Client: The target is a putative type VI secretion (T6SS) immunity periplasmic lipoprotein from Franconibacter helveticus. Where does my antibody Fv sit on it?

Target: MKKYFLPFFVLLLAGCPSGDRINLSTADVKLTDGKLCVYVKEKLLLASENILRISIWSYEEQKNIYEKTHTDSSPVLKANRCLPDLDDVNFSHGYSYSVTISTPLHSYVTPEFQAVNTAHGFALSKREN

Starting Fv: VH: QVQLQQSGAELVRPGTSVKISCKASGYNFAMYFMGWVKQRPGHGLEWIGDIYPGNGQTNYNEKFKGKATLTADTSSSTAYMQLSSLTSEDSAVYFCATEYISLWYWGQGTTLTVSS VL: DIQMTQSSSSFSVSLGDRTTITCKASEDIDNFLAWFQQKPGNAPRLLISGDNNRATGVPSRFSGSGSGKDYTLSITSLQTEDVATYYCQQDYSTIITFGGGTKLEIK

The predicted pose of the binder on its target:
């Protein structure tokens, strides 16, 4: 019985992500009211889970410039909603970053984005070589 | 630069299958969904579905379930759409498209003609 | 599915005039909206996404506005190269949908 059902169980898992990336998905960035908004599109949200950790990696500094770990009352990661409390982060002009959202079962990583100060305020762009 | 290069035009008979490719370059292919869009003359743009190449997860527009099958090969950075049981209704231009850092990028389109 | 409705299928507009193209969503899409321009024989080209973010190389005469269900693309000082079909798109839901398109012509 148990060995006979393994192929069927594997087929159910095959409807899910591949094994080497089953716990990883993509977050994205945008500006909302002139501020960084990190969010996960509905199609990319793998499960309804609490946020454990938010970190921002600087490619130029080769370290996290921001890290917040939730130990008590953790917010739920909701589709299409900006993460709370990123207003305190200081981005350097022309530097590139990536944001990681960690949940108990999954990770969500933004593309590399460049922070730029323009005549019209703070902006995000794709890094030009 | 982000580039999406699609396979060439196809002329096929009704009842057959066709597989259209979309080769991506200039970004991490595994990390961003690849969508497919149908455009018939006079019918605008229809989203067929998408695939997240990193985990193989797919979303299909209900209208195209059973018609389209989406796959991806991360080693070659290429997405595929197979269309089965072709009819004249499937004659269209098909585009692949992705969103990378809030910008949309489109392939050049692949014209499919289903003719008896 | 979220239905996207563009109220006009075509406009004829004089050079140099201002025009607007509207798009209505069947549900609140929270500015998860994009505007595309398409000329015959070409793929769609992104003009504007989200909170009026113009794509690289798009002239400042193009702008977007709106919230909730109601969105507008504005073109000021119309040019000959603006003759095209314009589509709105939502990607708020898992299944992306487009408006029916608005063809812009010169009088």
């Amino acid at each position: 019985m148990k060995k006979y059902f393994l192929p069927f169980f594997v087929l159910l898992l095959a409807g899910c992500p591949s094994g080497d990336r089953i716990n990883l998905s993509t977050a994205d960035v945008k500006l909302t009211d002139g501020k960084l908004c990190v969010y996960v599109k509905e199609k990319l949200l793998l499960a309804s889970e609490n946020i454990l950790r938010i970190s921002i990696w600087s490619y130029e500094e080769q370290k996290n410039i921001y890290e917040k770990t939730h130990t008590d009352s953790s917010p739920v990661l909701k589709a299409n909603r900006c993460l709370p409390d990123l207003d305190d982060v200081n981005f350097s002009h022309g530097y590139s970053y990536s944001v990681t959202i960690s949940t108990p079962l999954h990770s969500y990583v933004t593309p590399e984005f460049q922070a730029v100060n323009t005549a019209h305020g703070f902006a995000l762009s794709k890094r030009e070589n | 630069q982000v580039q999406l290069q699609q396979s060439g035009a196809e002329l096929v008979r009704p009842g057959t299958s066709v597989k259209i490719s979309c080769k991506a370059s200039g970004y991490n292919f595994a990390m961003y969904f690849m969508g497919w869009v149908k455009q018939r003359p006079g019918h605008g743009l229809e989203w067929i579905g998408d695939i997240y190449p990193g985990n193989g997860q797919t979303n299909y527009n209900e209208k195209f379930k059973g018609k389209a099958t989406l796959t991806a090969d991360t080693s070659s950075s290429t997405a595929y759409m197979q269309l089965s049981s072709l009819t004249s209704e499937d004659s269209a231009v098909y585009f692949c498209a992705t969103e990378y850092i809030s910008l949309w990028y489109w392939g050049q389109g692949t014209t499919l003609t289903v003719s008896s | 599915d979220i239905q996207m409705t563009q109220s006009s299928s075509s406009f004829s507009v004089s050079l140099g005039d201002r025009t607007t193209i509207t798009c209505k969503a069947s549900e609140d899409i929270d500015n998860f909206l994009a505007w595309f321009q398409q000329k015959p024989g070409n793929a769609p080209r992104l003009l504007i996404s989200g909170d009026n973010n113009r794509a690289t190389g798009v002239p400042s005469r193009f702008s977007g506005s709106g919230s909730g269900k109601d969105y507008t693309l504005s073109i000021t000082s119309l040019q000959t190269e603006d003759v095209a079909t314009y589509y709105c798109q939502q990607d708020y839901s898992t299944i992306i949908t487009f408006g029916g398109g608005t063809k812009l012509e010169i009088k």

Consultant: It covers strand residues including Thr26 and Tyr39, the charged stretch from Lys41 to Lys43, and loops at Asn80 and Pro111. Target residues have no prefix, H: and L: mark the heavy and light chains, and numbering is sequential along each chain. All structures and effects on binding here are computed, not measured.

Client: What does H:Tyr52→Phe + L:Asp30→Gly do?

Consultant: Predicted binding is essentially unchanged, so the start remains the running best. Without its hydroxyl, the CDR-H2 ring still meets Leu44 but loses Ser25 and the hydrogen bond to Thr26. In CDR-L1, glycine replaces a marginal contact with a backbone hydrogen bond to Lys30, so the effects may cancel.

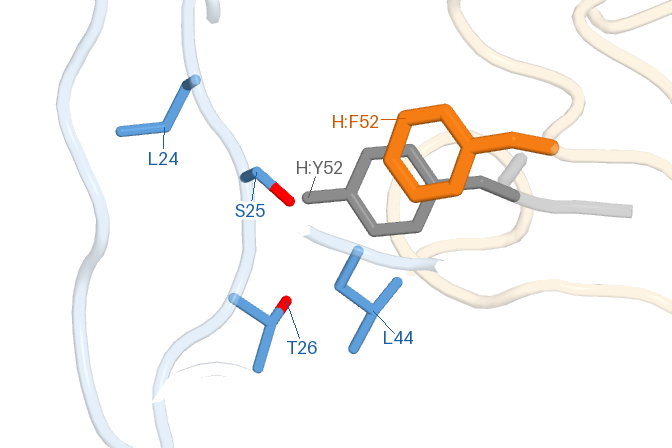
H:Tyr52→Phe near Ser25, Thr26 and Leu44, with the old side chain gray, the new one orange and target residues blue. Throughout, dashed lines are the polar contacts of just the one model drawn; the text counts only contacts that most of the models share.

Client: And H:Gly54→Gln?

Consultant: It is predicted to be neutral and is not kept. Glycine in CDR-H2 only skims Asp20 and Arg21, whereas glutamine lies against Arg21 and hydrogen-bonds to its backbone. The added contact brings no evident gain.

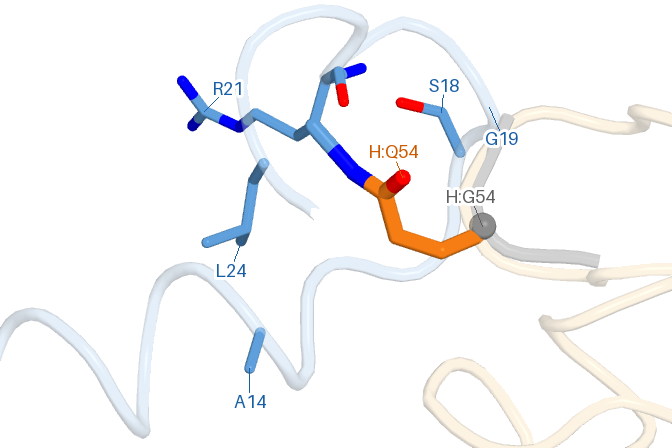
H:Gly54→Gln near Arg21 and Leu24.

Client: How about H:Gln57→Lys?

Consultant: This design scores above the start and becomes the running best. The CDR-H2 side chain merely trades a faint contact with Leu46 for one with Lys43. A backbone hydrogen bond appears between H:Gly54 and Arg21, so the benefit may be indirect.

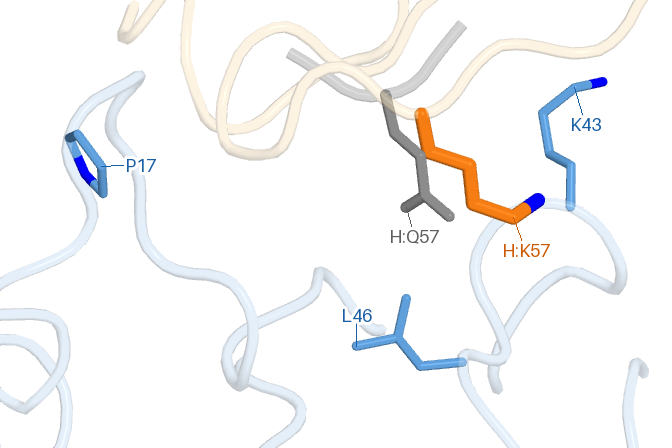
H:Gln57→Lys near Lys43 and Leu46.

Client: What about H:Asp50→Tyr + H:Tyr52→Ile?

Consultant: Predicted binding is reduced. Tyrosine at H:50 hydrogen-bonds to the Lys43 backbone but cannot replace aspartate's salt bridge to that lysine. Isoleucine retains Leu44 while giving up Ser25 and Thr26, and H:Met31 loses its bond to Thr26 too. Either substitution could be responsible.

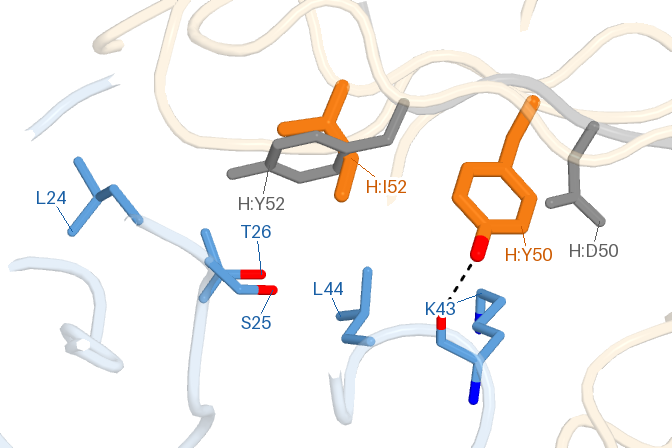
H:Asp50→Tyr + H:Tyr52→Ile near Thr26, Lys43 and Leu44.

Client: How does H:Asn55→Glu + L:Phe32→Ser fare?

Consultant: It scores far below the running best. Glutamate settles against Ile22, which asparagine only grazes, but serine in CDR-L1 abandons the phenyl ring's contacts with Tyr39 and Asn80. Losing that aromatic surface is a plausible cause, although the H:Tyr52 hydrogen bond to Thr26 also disappears.

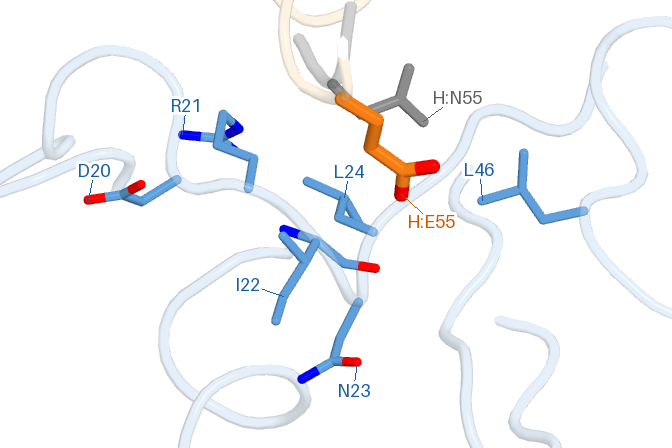
H:Asn55→Glu near Asp20, Arg21 and Ile22.

Client: And H:Lys57→Asp + L:Asp91→Ser?

Consultant: The calculation disfavors the pair. H:57 goes from brushing Lys43 to having no lasting contact. In CDR-L3, serine hydrogen-bonds to Lys41 where aspartate forms a salt bridge. That lysine may prefer a charged partner, but this design does not separate the two effects.

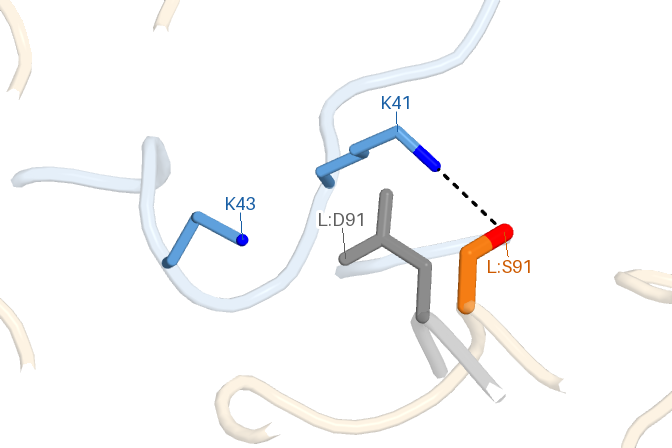
L:Asp91→Ser near Lys41 and Lys43.

Client: What happens with H:Tyr52→Ser + H:Glu99→Tyr?

Consultant: It scores about level with the running best, which stays. Serine loses Ser25 and Thr26 and hardly reaches Leu44. In CDR-H3, tyrosine rests against Asp28 and Lys41, removing both a salt bridge to Lys41 and a likely repulsion from Asp28. New contacts, including H:Phe33 with Leu44 and H:Asn55 with Leu24, may offset the losses.

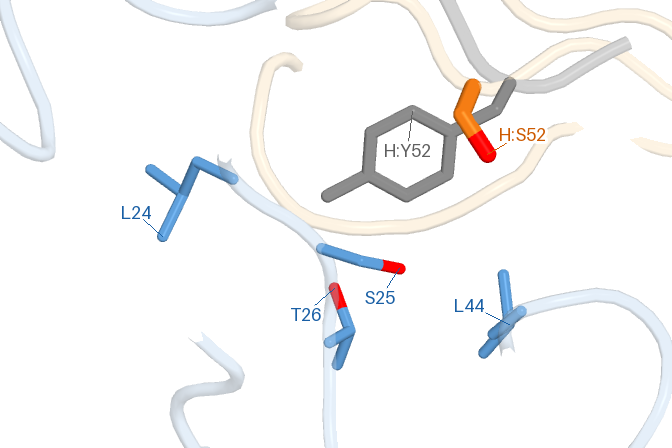
H:Tyr52→Ser near Ser25, Thr26 and Leu44.

Client: What about H:Tyr32→His + L:Thr94→Val?

Consultant: Predicted binding is improved, and both substitutions carry forward. The CDR-H1 ring now meets Pro111 instead of Thr26. In CDR-L3, valine gives up threonine's hydrogen bonding to Glu42 but lies against Glu42 and Lys43, keeping the backbone bond to Lys43. It may suit the hydrocarbon stems of those charged residues, though neither substitution can take sole credit.

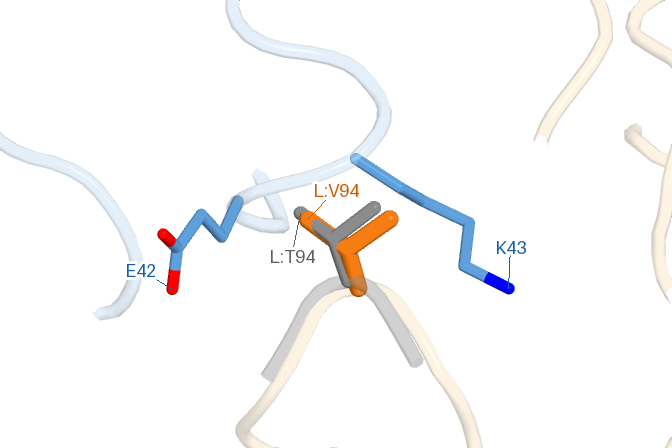
L:Thr94→Val near Glu42 and Lys43.

Client: And H:Tyr52→Asp + L:Phe32→His?

Consultant: This is predicted to be strongly deleterious. Aspartate leaves Ser25, Thr26 and Leu44 for a glancing contact with Arg21. Histidine preserves the contacts with Tyr39 and Asn80 and adds a bond to the Asn80 backbone. That points toward the aspartate, perhaps its charge, since serine loses similar contacts in a neutral design. A cost from the more polar histidine remains possible.

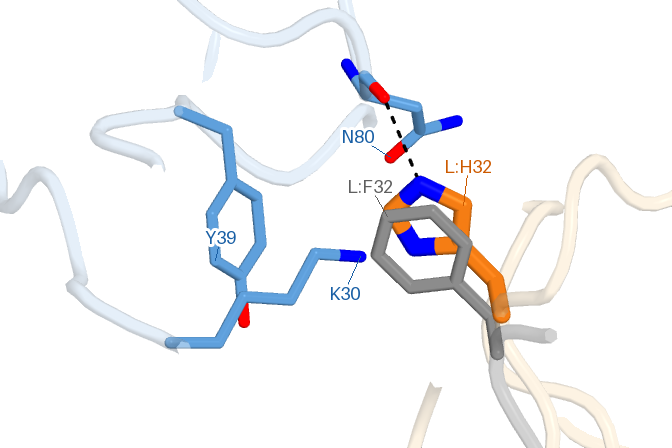
L:Phe32→His near Lys30, Tyr39 and Asn80.

Client: How does H:Gly54→Asn + H:Leu103→Glu do?

Consultant: The calculation favors it, making it the running best. Where glycine has no stable contact, asparagine hydrogen-bonds to the backbones of Arg21 and Leu24, a job well suited to an amide. Glutamate in CDR-H3, like leucine, only brushes Lys126, though charge attraction might help. Elsewhere, H:Tyr52, L:Asp51 and L:Asn53 gain bonds to the target's backbone, so the benefit may be spread out.

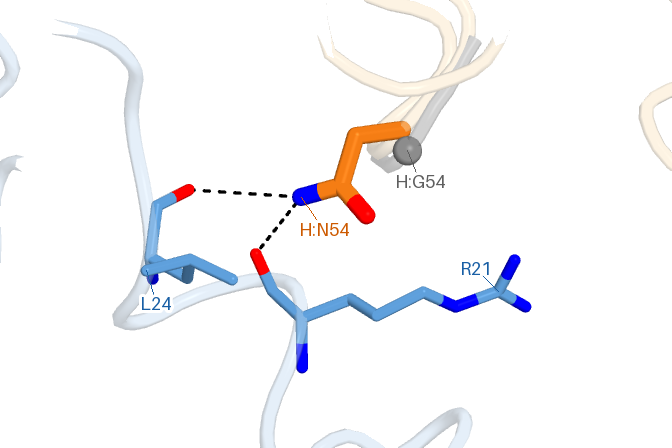
H:Gly54→Asn near Arg21 and Leu24.

Client: What does H:Lys57→Asn do?

Consultant: Predicted binding is about unchanged, and lysine stays. Only its slight contact with Lys43 disappears, suggesting that this background does not need a positive charge there.

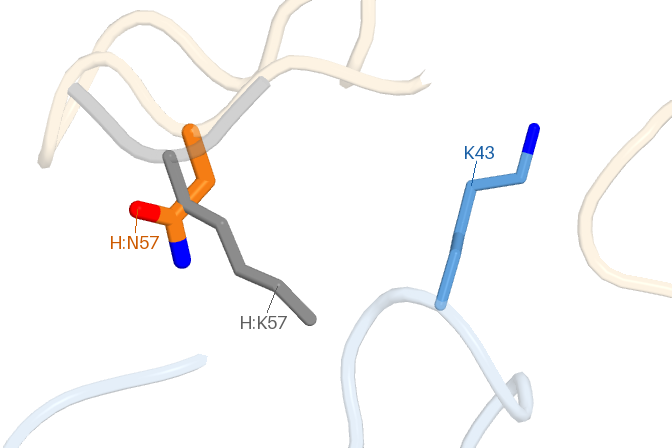
H:Lys57→Asn near Lys43.

Client: How about H:Ile101→Leu + L:Phe32→Asn?

Consultant: That design scores far below the running best. Isoleucine in CDR-H3 nestles among Val29, Pro111, Phe113 and Lys126, with a backbone bond to Asp28, while phenylalanine covers Tyr39 and Asn80. The altered antibody cannot be placed reliably, so there are no new contacts to interpret.

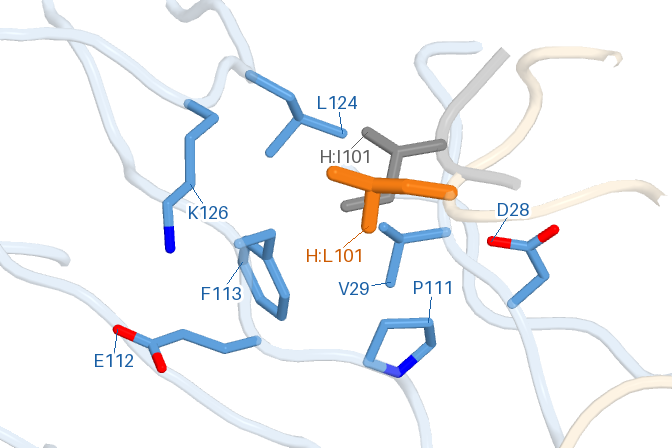
H:Ile101→Leu with target residues Val29, Pro111, Phe113 and Lys126.

Client: And H:Ile101→Leu + H:Ser102→Tyr?

Consultant: Predicted binding is sharply reduced. Neither new residue holds a contact, so isoleucine's hydrophobic cluster goes, along with serine's light touch on Val29 and Lys30. Leucine's different branching may fit poorly, or the bulky tyrosine may displace the loop.

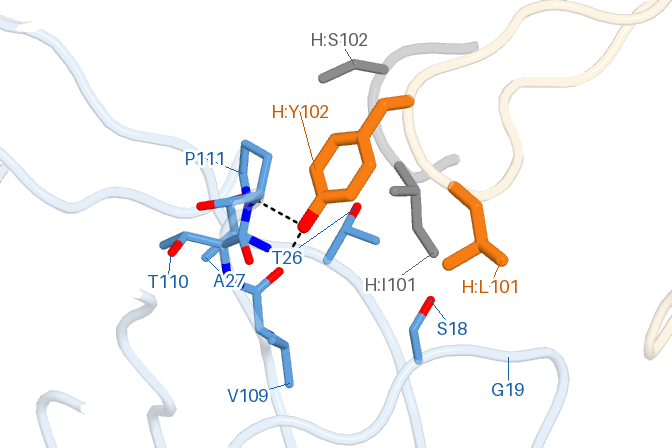
H:Ile101→Leu + H:Ser102→Tyr, with the old binder laid onto the new pose and Thr26, Ala27 and Pro111 drawn.

Client: What happens with H:Phe33→Gln + H:Tyr52→Asn?

Consultant: The pair is predicted to be deleterious. Glutamine in CDR-H1 keeps Lys43 and picks up Leu44 but loses Lys41. Asparagine relinquishes Ser25 and Thr26 and scarcely meets Leu44. The amides probably cover this surface less well than the rings.

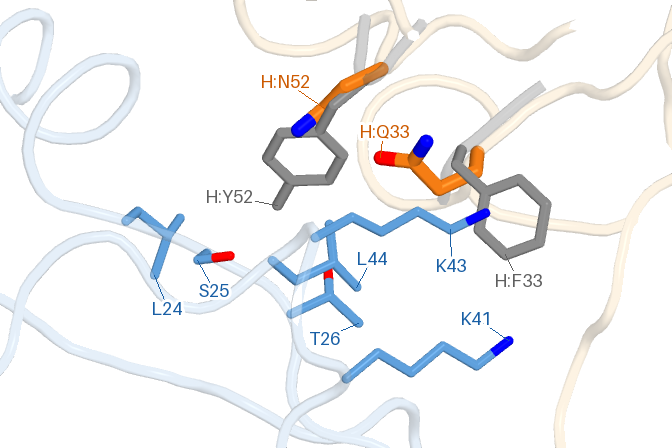
H:Phe33→Gln + H:Tyr52→Asn near Thr26, Lys41, Lys43 and Leu44.

Client: What about H:His32→Tyr + L:Val94→Thr?

Consultant: The calculation strongly disfavors this reversal. Tyrosine keeps Pro111 and regains Thr26, and threonine recovers its hydrogen bonding to Glu42, so the contacts do not explain the drop. It does support histidine and valine as a pair, and shows that extra hydrogen bonds need not improve a design.

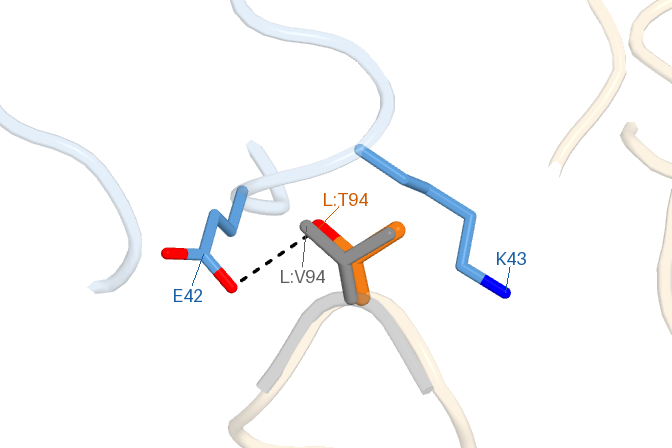
L:Val94→Thr near Glu42 and Lys43.

Client: Which design is best overall?

Consultant: The one carrying H:Tyr32→His + H:Gly54→Asn + H:Gln57→Lys + H:Leu103→Glu + L:Thr94→Val. It scores far above the start, with a confidently predicted interface.

Its sequence: VH: QVQLQQSGAELVRPGTSVKISCKASGYNFAMHFMGWVKQRPGHGLEWIGDIYPNNGKTNYNEKFKGKATLTADTSSSTAYMQLSSLTSEDSAVYFCATEYISEWYWGQGTTLTVSS VL: DIQMTQSSSSFSVSLGDRTTITCKASEDIDNFLAWFQQKPGNAPRLLISGDNNRATGVPSRFSGSGSGKDYTLSITSLQTEDVATYYCQQDYSVIITFGGGTKLEIK

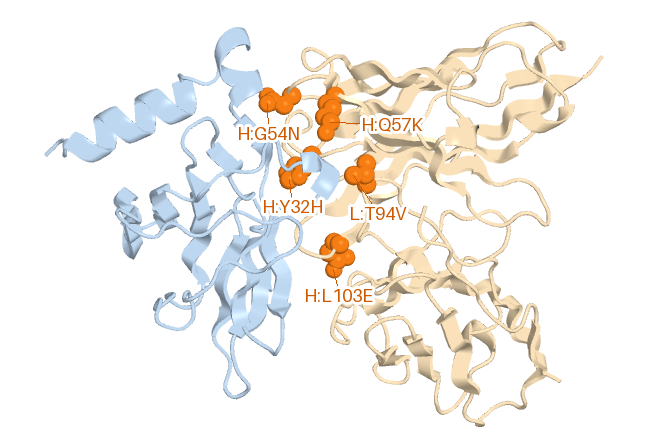
The whole final complex, with the target pale blue, the binder pale orange and side chains that differ from the start as orange spheres.

Client: So what does this target want from a binder?

Consultant: The predictions favor acidic partners for its lysines, H:Asp50 for Lys43 and L:Asp91 for Lys41, with the H:Phe33 ring against both. They favor hydrophobic H:Ile101 among Val29, Pro111 and Phe113, and aromatic L:Phe32 against Tyr39 and Asn80. H:Tyr52 spans Thr26 and Leu44, although phenylalanine and serine each appear there in neutral designs. H:His32 with L:Val94 is preferred, as is the backbone-binding amide of H:Asn54 with H:Glu103.

They argue against removing the acids at H:50 and L:91, polar replacements for L:Phe32, leucine at H:101 and aspartate at H:52. Each warning comes from paired substitutions, so blaming a single residue remains an inference.